# Substitutions in a nanobody against an aromatic ring hydroxylase

Target, an aromatic ring hydroxylase from Archangiaceae: MSVRESIADLVARYAWAYDTRDWDALIACFTPDASLTLRVTGGDLVGPFRGHAEIMRLMRDSAAAQDDRRRHVCTNLVVDLSGPGAATARSYLTLISVRDGRLDVLSTGTYTDEVVQAGESWRLRSRHIELDLPSDGRRPR

Starting nanobody, numbered sequentially along the chain: QVQLVESGGGLVQAGGSLRLSCAASGSTSNAIFEGWYRQAPGKQRELVAAIFAGGTTYYADSVKGRFTLSRDNAKNTVYLQMNSLKPEDTAVYYCNVVSRGNYWGQGTQVTVSS

The two are predicted to dock like this:
Amino acid sequence: MSVRESIADLVARYAWAYDTRDWDALIACFTPDASLTLRVTGGDLVGPFRGHAEIMRLMRDSAAAQDDRRRHVCTNLVVDLSGPGAATARSYLTLISVRDGRLDVLSTGTYTDEVVQAGESWRLRSRHIELDLPSDGRRPR
Amino acid sequence: QVQLVESGGGLVQAGGSLRLSCAASGSTSNAIFEGWYRQAPGKQRELVAAIFAGGTTYYADSVKGRFTLSRDNAKNTVYLQMNSLKPEDTAVYYCNVVSRGNYWGQGTQVTVSS
Repeated sequence: MSVRESIADLVARYAWAYDTRDWDALIACFTPDASLTLRVTGGDLVGPFRGHAEIMRLMRDSAAAQDDRRRHVCTNLVVDLSGPGAATARSYLTLISVRDGRLDVLSTGTYTDEVVQAGESWRLRSRHIELDLPSDGRRPR
Repeated sequence: QVQLVESGGGLVQAGGSLRLSCAASGSTSNAIFEGWYRQAPGKQRELVAAIFAGGTTYYADSVKGRFTLSRDNAKNTVYLQMNSLKPEDTAVYYCNVVSRGNYWGQGTQVTVSS
């Protein structure tokens, strides 16, 4: 399996793990020192959430509060190698939701990932999530 | 469409307490993130505290242990309890809700005198 194929699999495994609430699989996607950040385009950075404990608390609590079926659809993967066992991966996110028989696109966005090789596998050292959401125009000056 | 109104700011002596409120008009169900930012004169805006869906909270290191974020779902209101206030906490505090859109309040001034 090529490096690109392995990183594509990592990105897919993350989405599958969250959507199916497979928390063992999700934590395995991250290095122990990983970080996660979020921004709504035009807004300010949220986070970082650092390490397995903070990241997994966010993921478990968020999923428990969600009463819909979600699909994190990741496409348009670009992998840029940055050194032995290191790369940046960028991909598009389309977040789809089904609730009460209604299908909606909740958001679009991008992932910008720093990925590192751990033995035969690759893991997220960092994930930045950029979400495309409308703004009310009242952003503080 | 969501509109946010902050209240509870004011002038307080160092060591004192204030409770900020952010009341939302409109639905905030399925919010990704609700929280408070602050901006002191001449400084960049910084995230102070946030609550995510399901109750996970985040606090900036500078306020951890002194500030407590909570939510009253029945009133559609987020509270920031600020204890042991310091002059460095002086800023305009802004409520922010990220859900189907990115919504901001107008801000409330907090001034901590020495």

All structures and outcomes described here are computed predictions, untested by experiment.

## Gly54→Lys/Asn102→His

Compared with the starting design, the Gly54→Lys/Asn102→His candidate was predicted to bind more weakly. Gly54 in CDR2 had grazed target Asp61 and Ala65, while Asn102 in CDR3 had rested against target Val40 and formed backbone hydrogen bonds with Pro134 and Asp136. The candidate had no reliable binding position, and either larger side chain could have been responsible.

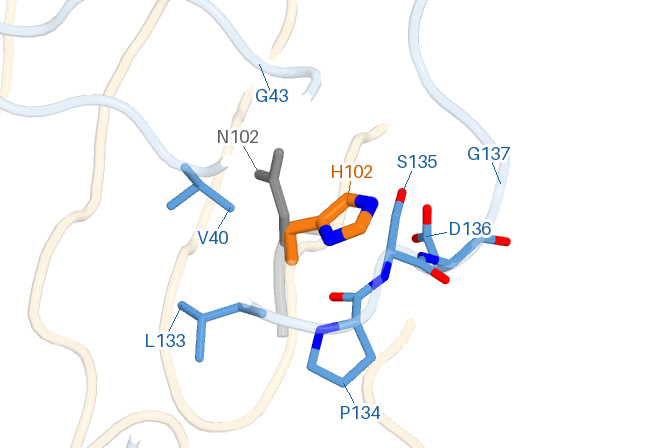
Asn102→His overlaid on the earlier pose near target Val40, Pro134 and Asp136, with the old side chain gray, the new one orange and target residues blue. These views use one predicted model apiece and draw its polar contacts as dashes; the description keeps to bonds found in a majority of the models.

## Phe33→Ala/Tyr103→Leu

For Phe33→Ala/Tyr103→Leu, predicted affinity fell, so the starting sequence remained the working design. Phe33 in CDR1 had lain against target Val46, and Tyr103 in CDR3 against target Asp136. Without these rings, the nanobody's placement became uncertain. Lost packing is a plausible cause, though the two effects could not be separated.

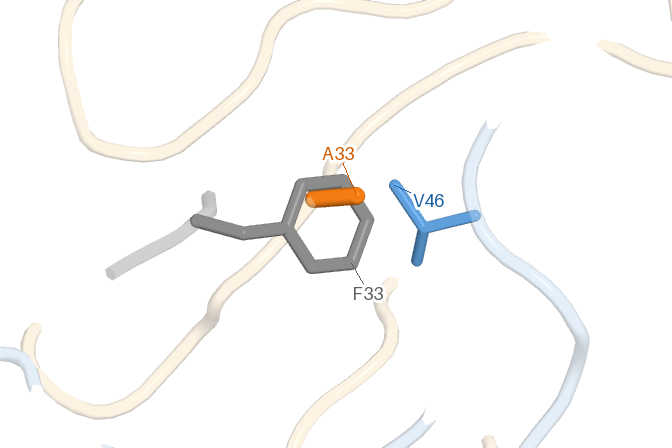
Phe33→Ala beside target Val46.

## Ser29→Asp

Ser29→Asp greatly stabilized the modelled complex and entered the working design. Ser29 in CDR1 had lacked a steady partner, whereas aspartate formed a salt bridge with target Arg99. Binder Asn30 also gained contact with target Leu106, while binder Ala53 lost a backbone hydrogen bond to target Ser62. Pairing a carboxylate with the positive arginine probably helped outweigh that loss.

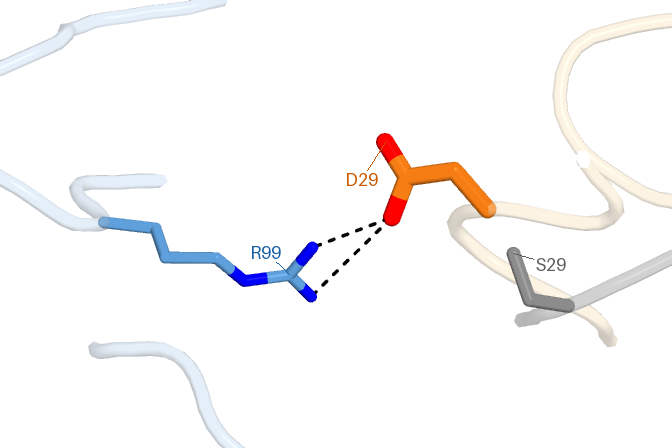
Ser29→Asp beside target Arg99.

## Asn30→Gly/Phe52→Glu

The prediction for Asn30→Gly/Phe52→Glu was severely impaired binding. In the working design, Asn30 hydrogen-bonded to target Arg70 and touched Leu106, and Phe52 in CDR2 nestled among target Leu38, Val46, Phe49 and Leu58. No dependable arrangement emerged for the candidate. A charged glutamate would suit that hydrophobic patch poorly, but removing the Asn30 side chain may also have mattered.

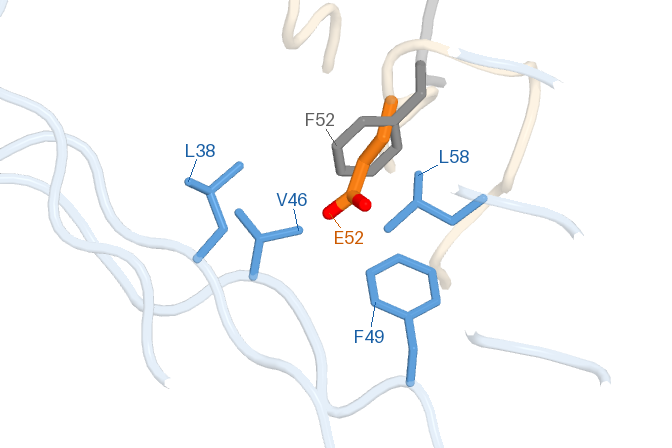
Phe52→Glu overlaid on the earlier pose among target Leu38, Val46, Phe49 and Leu58.

## Asn102→Tyr

Asn102→Tyr sharply weakened computed binding. Asparagine had fitted against target Val40, with its backbone hydrogen-bonded to that of target Pro134. With tyrosine, the nanobody could not be placed reliably. Backbone pairing requires a close approach between chains, which a bulky ring may have prevented.

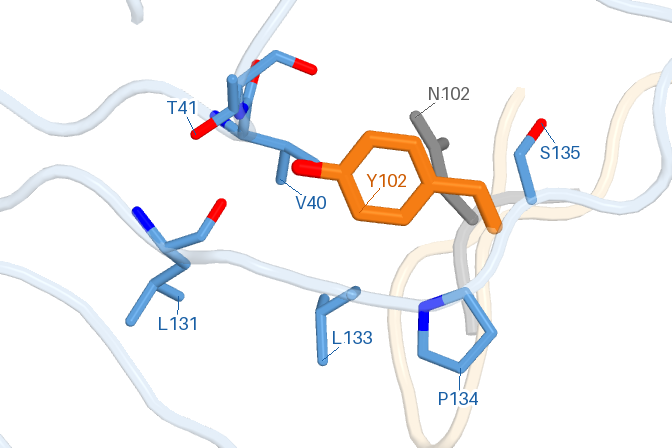
Asn102→Tyr overlaid on the earlier pose near target Val40, Leu133 and Pro134.

## Tyr58→Lys

There was reason to expect much weaker binding from Tyr58→Lys. This CDR2 tyrosine had contacted target Gly47 and Phe49 and hydrogen-bonded to the Gly47 backbone. The lysine candidate's binding geometry was unresolved. A flexible, charged side chain was perhaps a poor match for this uncharged stretch of target loop.

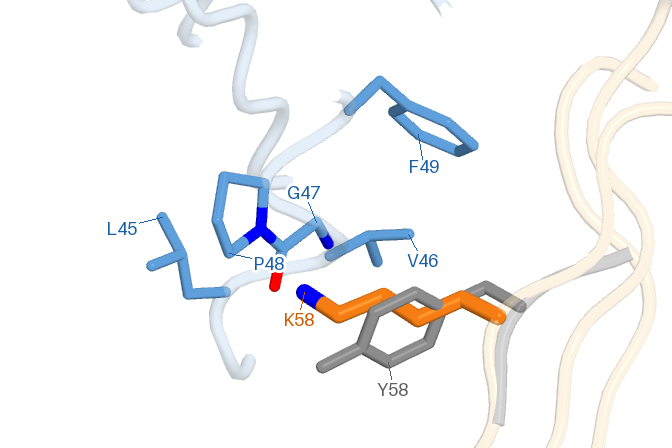
Tyr58→Lys overlaid on the earlier pose along target Gly47, Pro48 and Phe49.

## Gly54→Tyr

Against the working design, the Gly54→Tyr candidate was predicted to bind far more weakly. Gly54 had just brushed target Asp61, Ser62 and Ala65, and tyrosine left no trustworthy model of the complex. Light contact need not mean spare room: glycine may have let CDR2 approach the target helix precisely because it has no side chain.

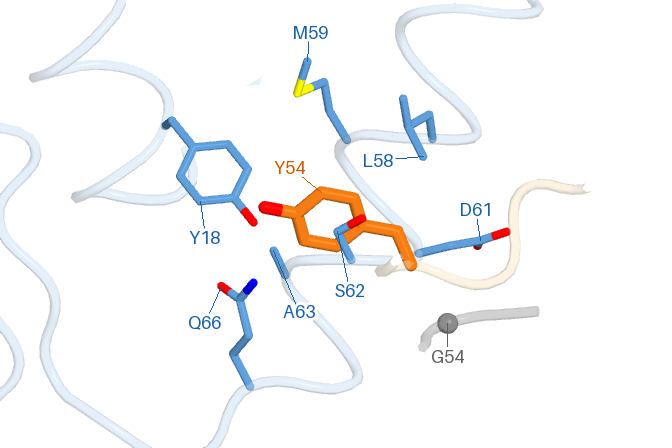
Gly54→Tyr overlaid on the earlier pose near target Leu58, Asp61 and Ser62.

## Ser99→Ile

With Ser99→Ile, computed affinity fell steeply. Ser99 in CDR3 had made only glancing contact with target Leu133, and the candidate's placement was uncertain. The contacts did not explain so large a loss, though a branched, nonpolar side chain might have disturbed the shape of CDR3.

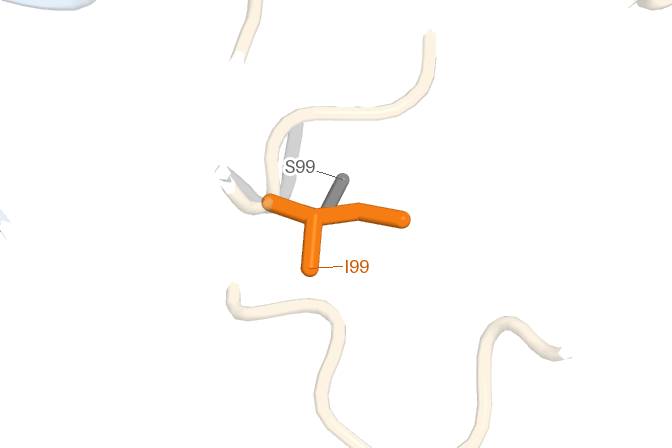
Ser99→Ile overlaid on the earlier pose, with no target residue near enough to draw.

## Asn30→Met/Gly54→Val

Asn30→Met/Gly54→Val strongly destabilized the predicted complex, leaving its geometry in doubt. Methionine lacks the amide with which Asn30 probably made its hydrogen bond to target Arg70, next to its contact with Leu106. Valine added bulk where Gly54 had skimmed target Asp61, Ser62 and Ala65. Crowding would fit the earlier results at position 54, but neither substitution was isolated.

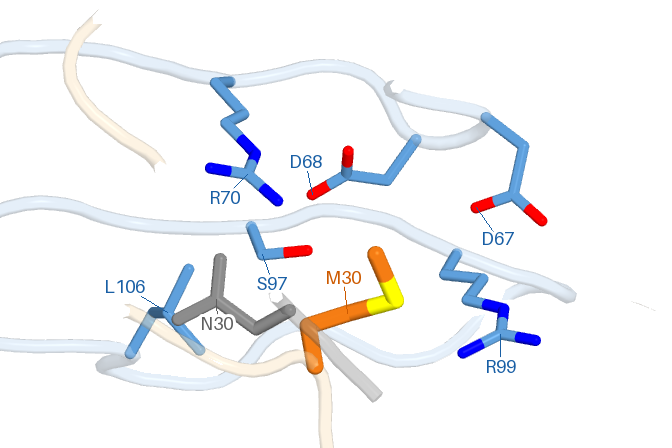
Asn30→Met near target Arg70, Arg99 and Leu106.

## Tyr58→Ser/Gly101→Tyr

Modelling indicated impaired binding for Tyr58→Ser/Gly101→Tyr. Ser58 still touched target Phe49 but lost both the packing and the hydrogen bond at Gly47, perhaps being too short. In CDR3, Tyr101 leaned on target Pro134, which glycine had only grazed. Binder Tyr37 gained a hydrogen bond to the target Asp44 backbone, and binder Arg45 no longer sat near the like-charged target Arg139. However, binder Asn30 lost contact with target Leu106, and binder Gln39 lost its hydrogen bond to the target Arg141 backbone.

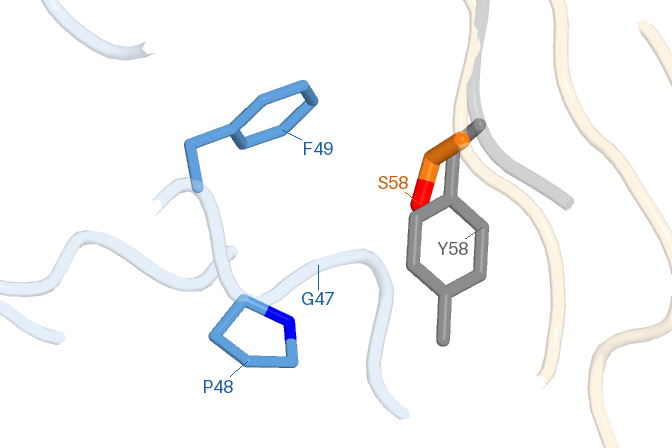
Tyr58→Ser beside target Gly47, Pro48 and Phe49.

## Gly101→Arg

Gly101→Arg weakened predicted binding. Where glycine had scarcely reached target Leu133 and Pro134, arginine lay against Pro134 and hydrogen-bonded to the Ser135 backbone. Meanwhile, binder Asp29 lost its salt bridge to target Arg99, and binder Asn30 its contact with target Leu106. The local gains apparently failed to repay those losses in CDR1.

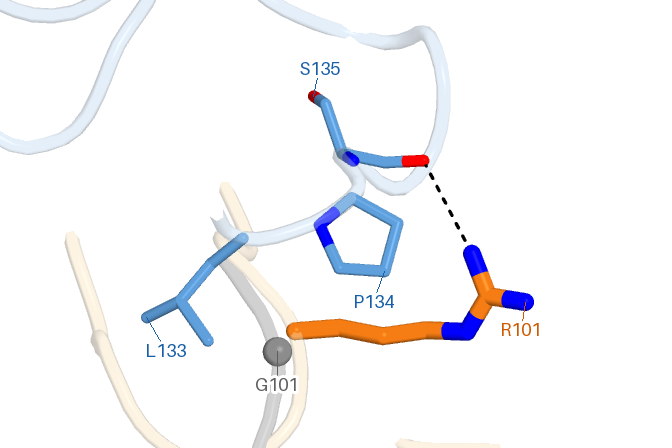
Gly101→Arg beside target Leu133, Pro134 and Ser135.

## Gly55→Ser/Tyr58→Phe

Gly55→Ser/Tyr58→Phe was expected to make binding much weaker, and no convincing bound arrangement emerged. Phenylalanine retained the ring that had met target Gly47 and Phe49, but lacked the hydroxyl that presumably bonded to the Gly47 backbone. Serine replaced a CDR2 glycine in faint contact with target Asp61. Either a missing hydrogen bond or a strained loop could account for the result.

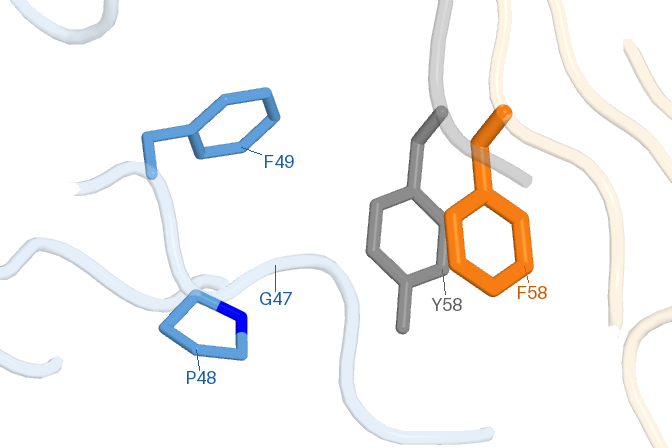
Tyr58→Phe beside target Gly47, Pro48 and Phe49.

## Arg100→Met

The Arg100→Met candidate was computed to bind far more weakly than the working design. Arg100 in CDR3 had formed a salt bridge with target Asp104, and with methionine the nanobody had no well-defined position. Methionine is long but neutral, which suggests that the positive charge mattered.

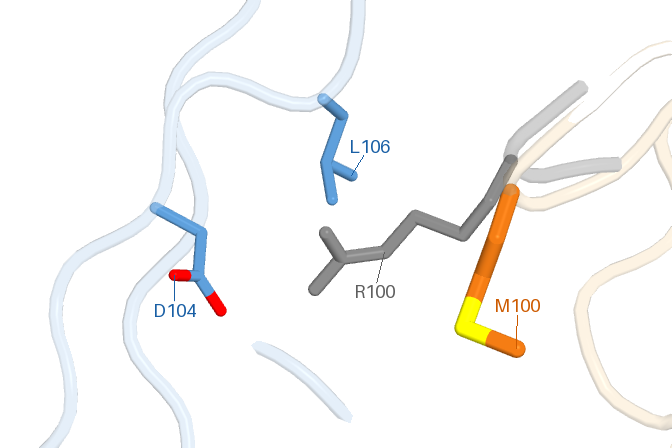
Arg100→Met overlaid on the earlier pose near target Asp104 and Leu106.

## Gly101→Leu

For Gly101→Leu, modelled affinity dropped. Leucine made fuller contact with target Pro134 than glycine had, and binder Tyr37 and Leu47 gained contacts with target Asp44. Yet binder Asp29 and Asn30 again let go of target Arg99 and Leu106, respectively. The same losses with both charged and nonpolar replacements pointed to size or backbone shape as the problem.

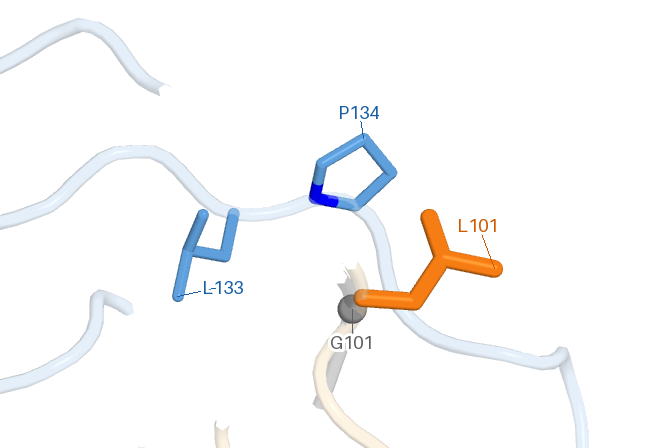
Gly101→Leu beside target Leu133 and Pro134.

## Thr28→Ile/Tyr58→Asn

Thr28→Ile/Tyr58→Asn stabilized the computed complex, and both substitutions joined Asp29 in the working design. Like tyrosine, Asn58 contacted target Gly47 and Phe49 and hydrogen-bonded to the Gly47 backbone, so a neutral amide could apparently stand in for the phenol. Position 28 in CDR1 had no lasting target contact before or after. The contacts did not explain the gain, and neither substitution could be credited alone.

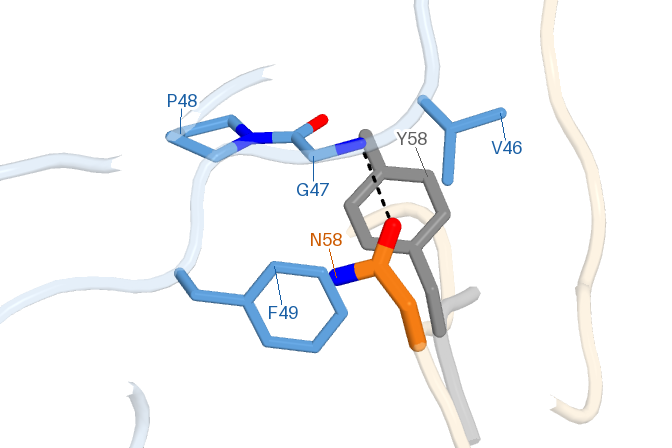
Tyr58→Asn beside target Val46, Gly47, Pro48 and Phe49.

## Ala31→Leu

The prediction for Ala31→Leu was improved binding, and this substitution was carried forward too. Neither alanine nor leucine at this CDR1 position steadily touched the target, so direct contacts offered no explanation. The larger side chain may have helped settle the nanobody's own loop.

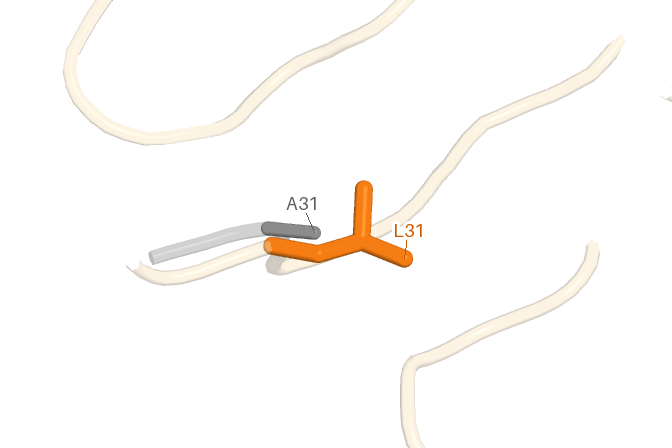
Ala31→Leu, with no target residue near enough to draw.

## Gly101→Tyr

Gly101→Tyr, this time alone, weakened modelled binding. Tyrosine rested on target Pro134, where glycine had only brushed Leu133 and Pro134. Binder Phe33, Leu47 and Asn58 gained contacts with target Val40, Asp44 and Val46, respectively. In exchange, binder Arg45 lost its salt bridge to target Asp44, and binder Tyr37 and Thr56 lost hydrogen bonds to the backbones of target Leu45 and Arg57. Added bulk here again seemed to disturb interactions elsewhere.

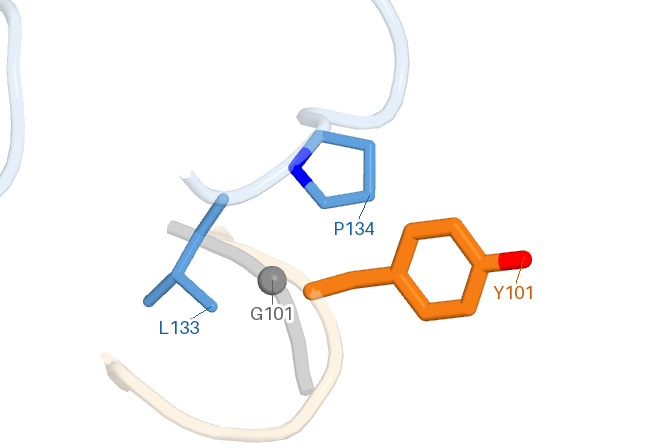
Gly101→Tyr beside target Leu133 and Pro134.

## Asp29→Trp/Gly55→Leu

There was reason to expect far weaker binding from Asp29→Trp/Gly55→Leu, which yielded no reliable complex. Tryptophan could not reproduce the salt bridge from Asp29 to target Arg99, and leucine added bulk where Gly55 had lightly touched target Asp61. Either or both could have done the damage.

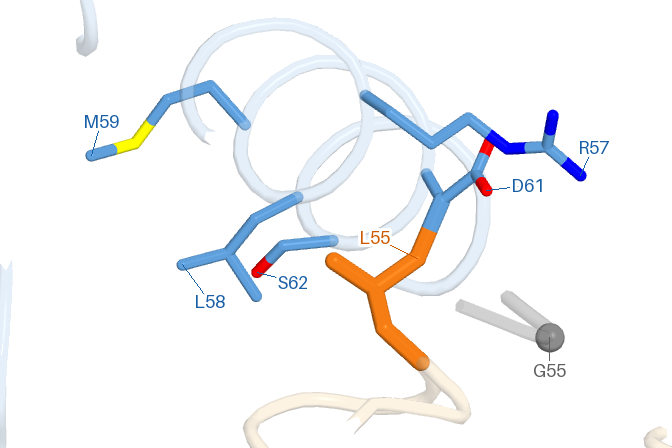
Gly55→Leu near target Arg57, Leu58 and Asp61.

## What this target wants from a binder

The best design carried Thr28→Ile/Ser29→Asp/Ala31→Leu/Tyr58→Asn and was predicted to bind far better than the starting nanobody.

Final sequence: QVQLVESGGGLVQAGGSLRLSCAASGSIDNLIFEGWYRQAPGKQRELVAAIFAGGTTNYADSVKGRFTLSRDNAKNTVYLQMNSLKPEDTAVYYCNVVSRGNYWGQGTQVTVSS

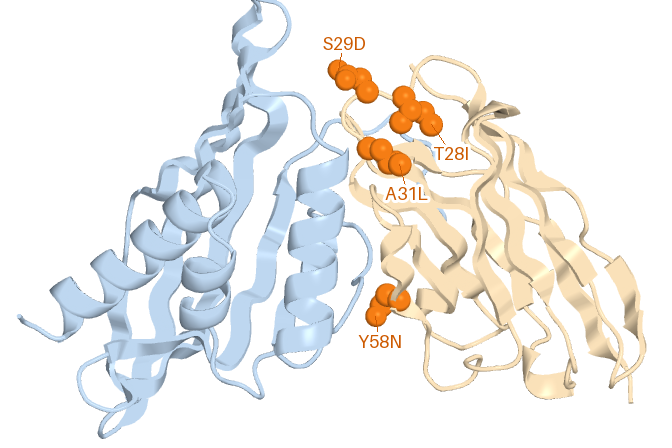
The whole final complex, with the target pale blue, the binder pale orange and side chains that differ from the start as orange spheres.

The predictions favored hydrophobic packing supported by complementary charges. Binder Phe33 and Phe52 supplied aromatic rings to the patch formed by target Leu38, Val46, Phe49 and Leu58. An acidic residue at binder position 29, facing target Arg99, gave the one large gain, and arginine was preferred to methionine at position 100, near target Asp104 and Leu106. Framework residues Tyr37, Arg45, Leu47, Tyr94 and Trp104, never varied, met the target loops around Asp44 and Pro140.

Neutral polar residues supplied hydrogen bonds: binder Asn30 to target Arg70, binder Thr56 to target Arg57 and Asp61, and the backbone of binder Asn102 to target Pro134. Binder position 58 appeared to want an uncharged side chain able to bond to the target Gly47 backbone. Leucine was favored at position 31, and isoleucine at 28 in combination with Asn58, although neither held a steady target contact.

The predictions also favored keeping binder Ser99 and the glycines at 54, 55 and 101, though Gly55 was changed only in paired substitutions. They argued against adding bulk at these sites or at position 102, and against gaining a local contact at the cost of established salt bridges and hydrogen bonds.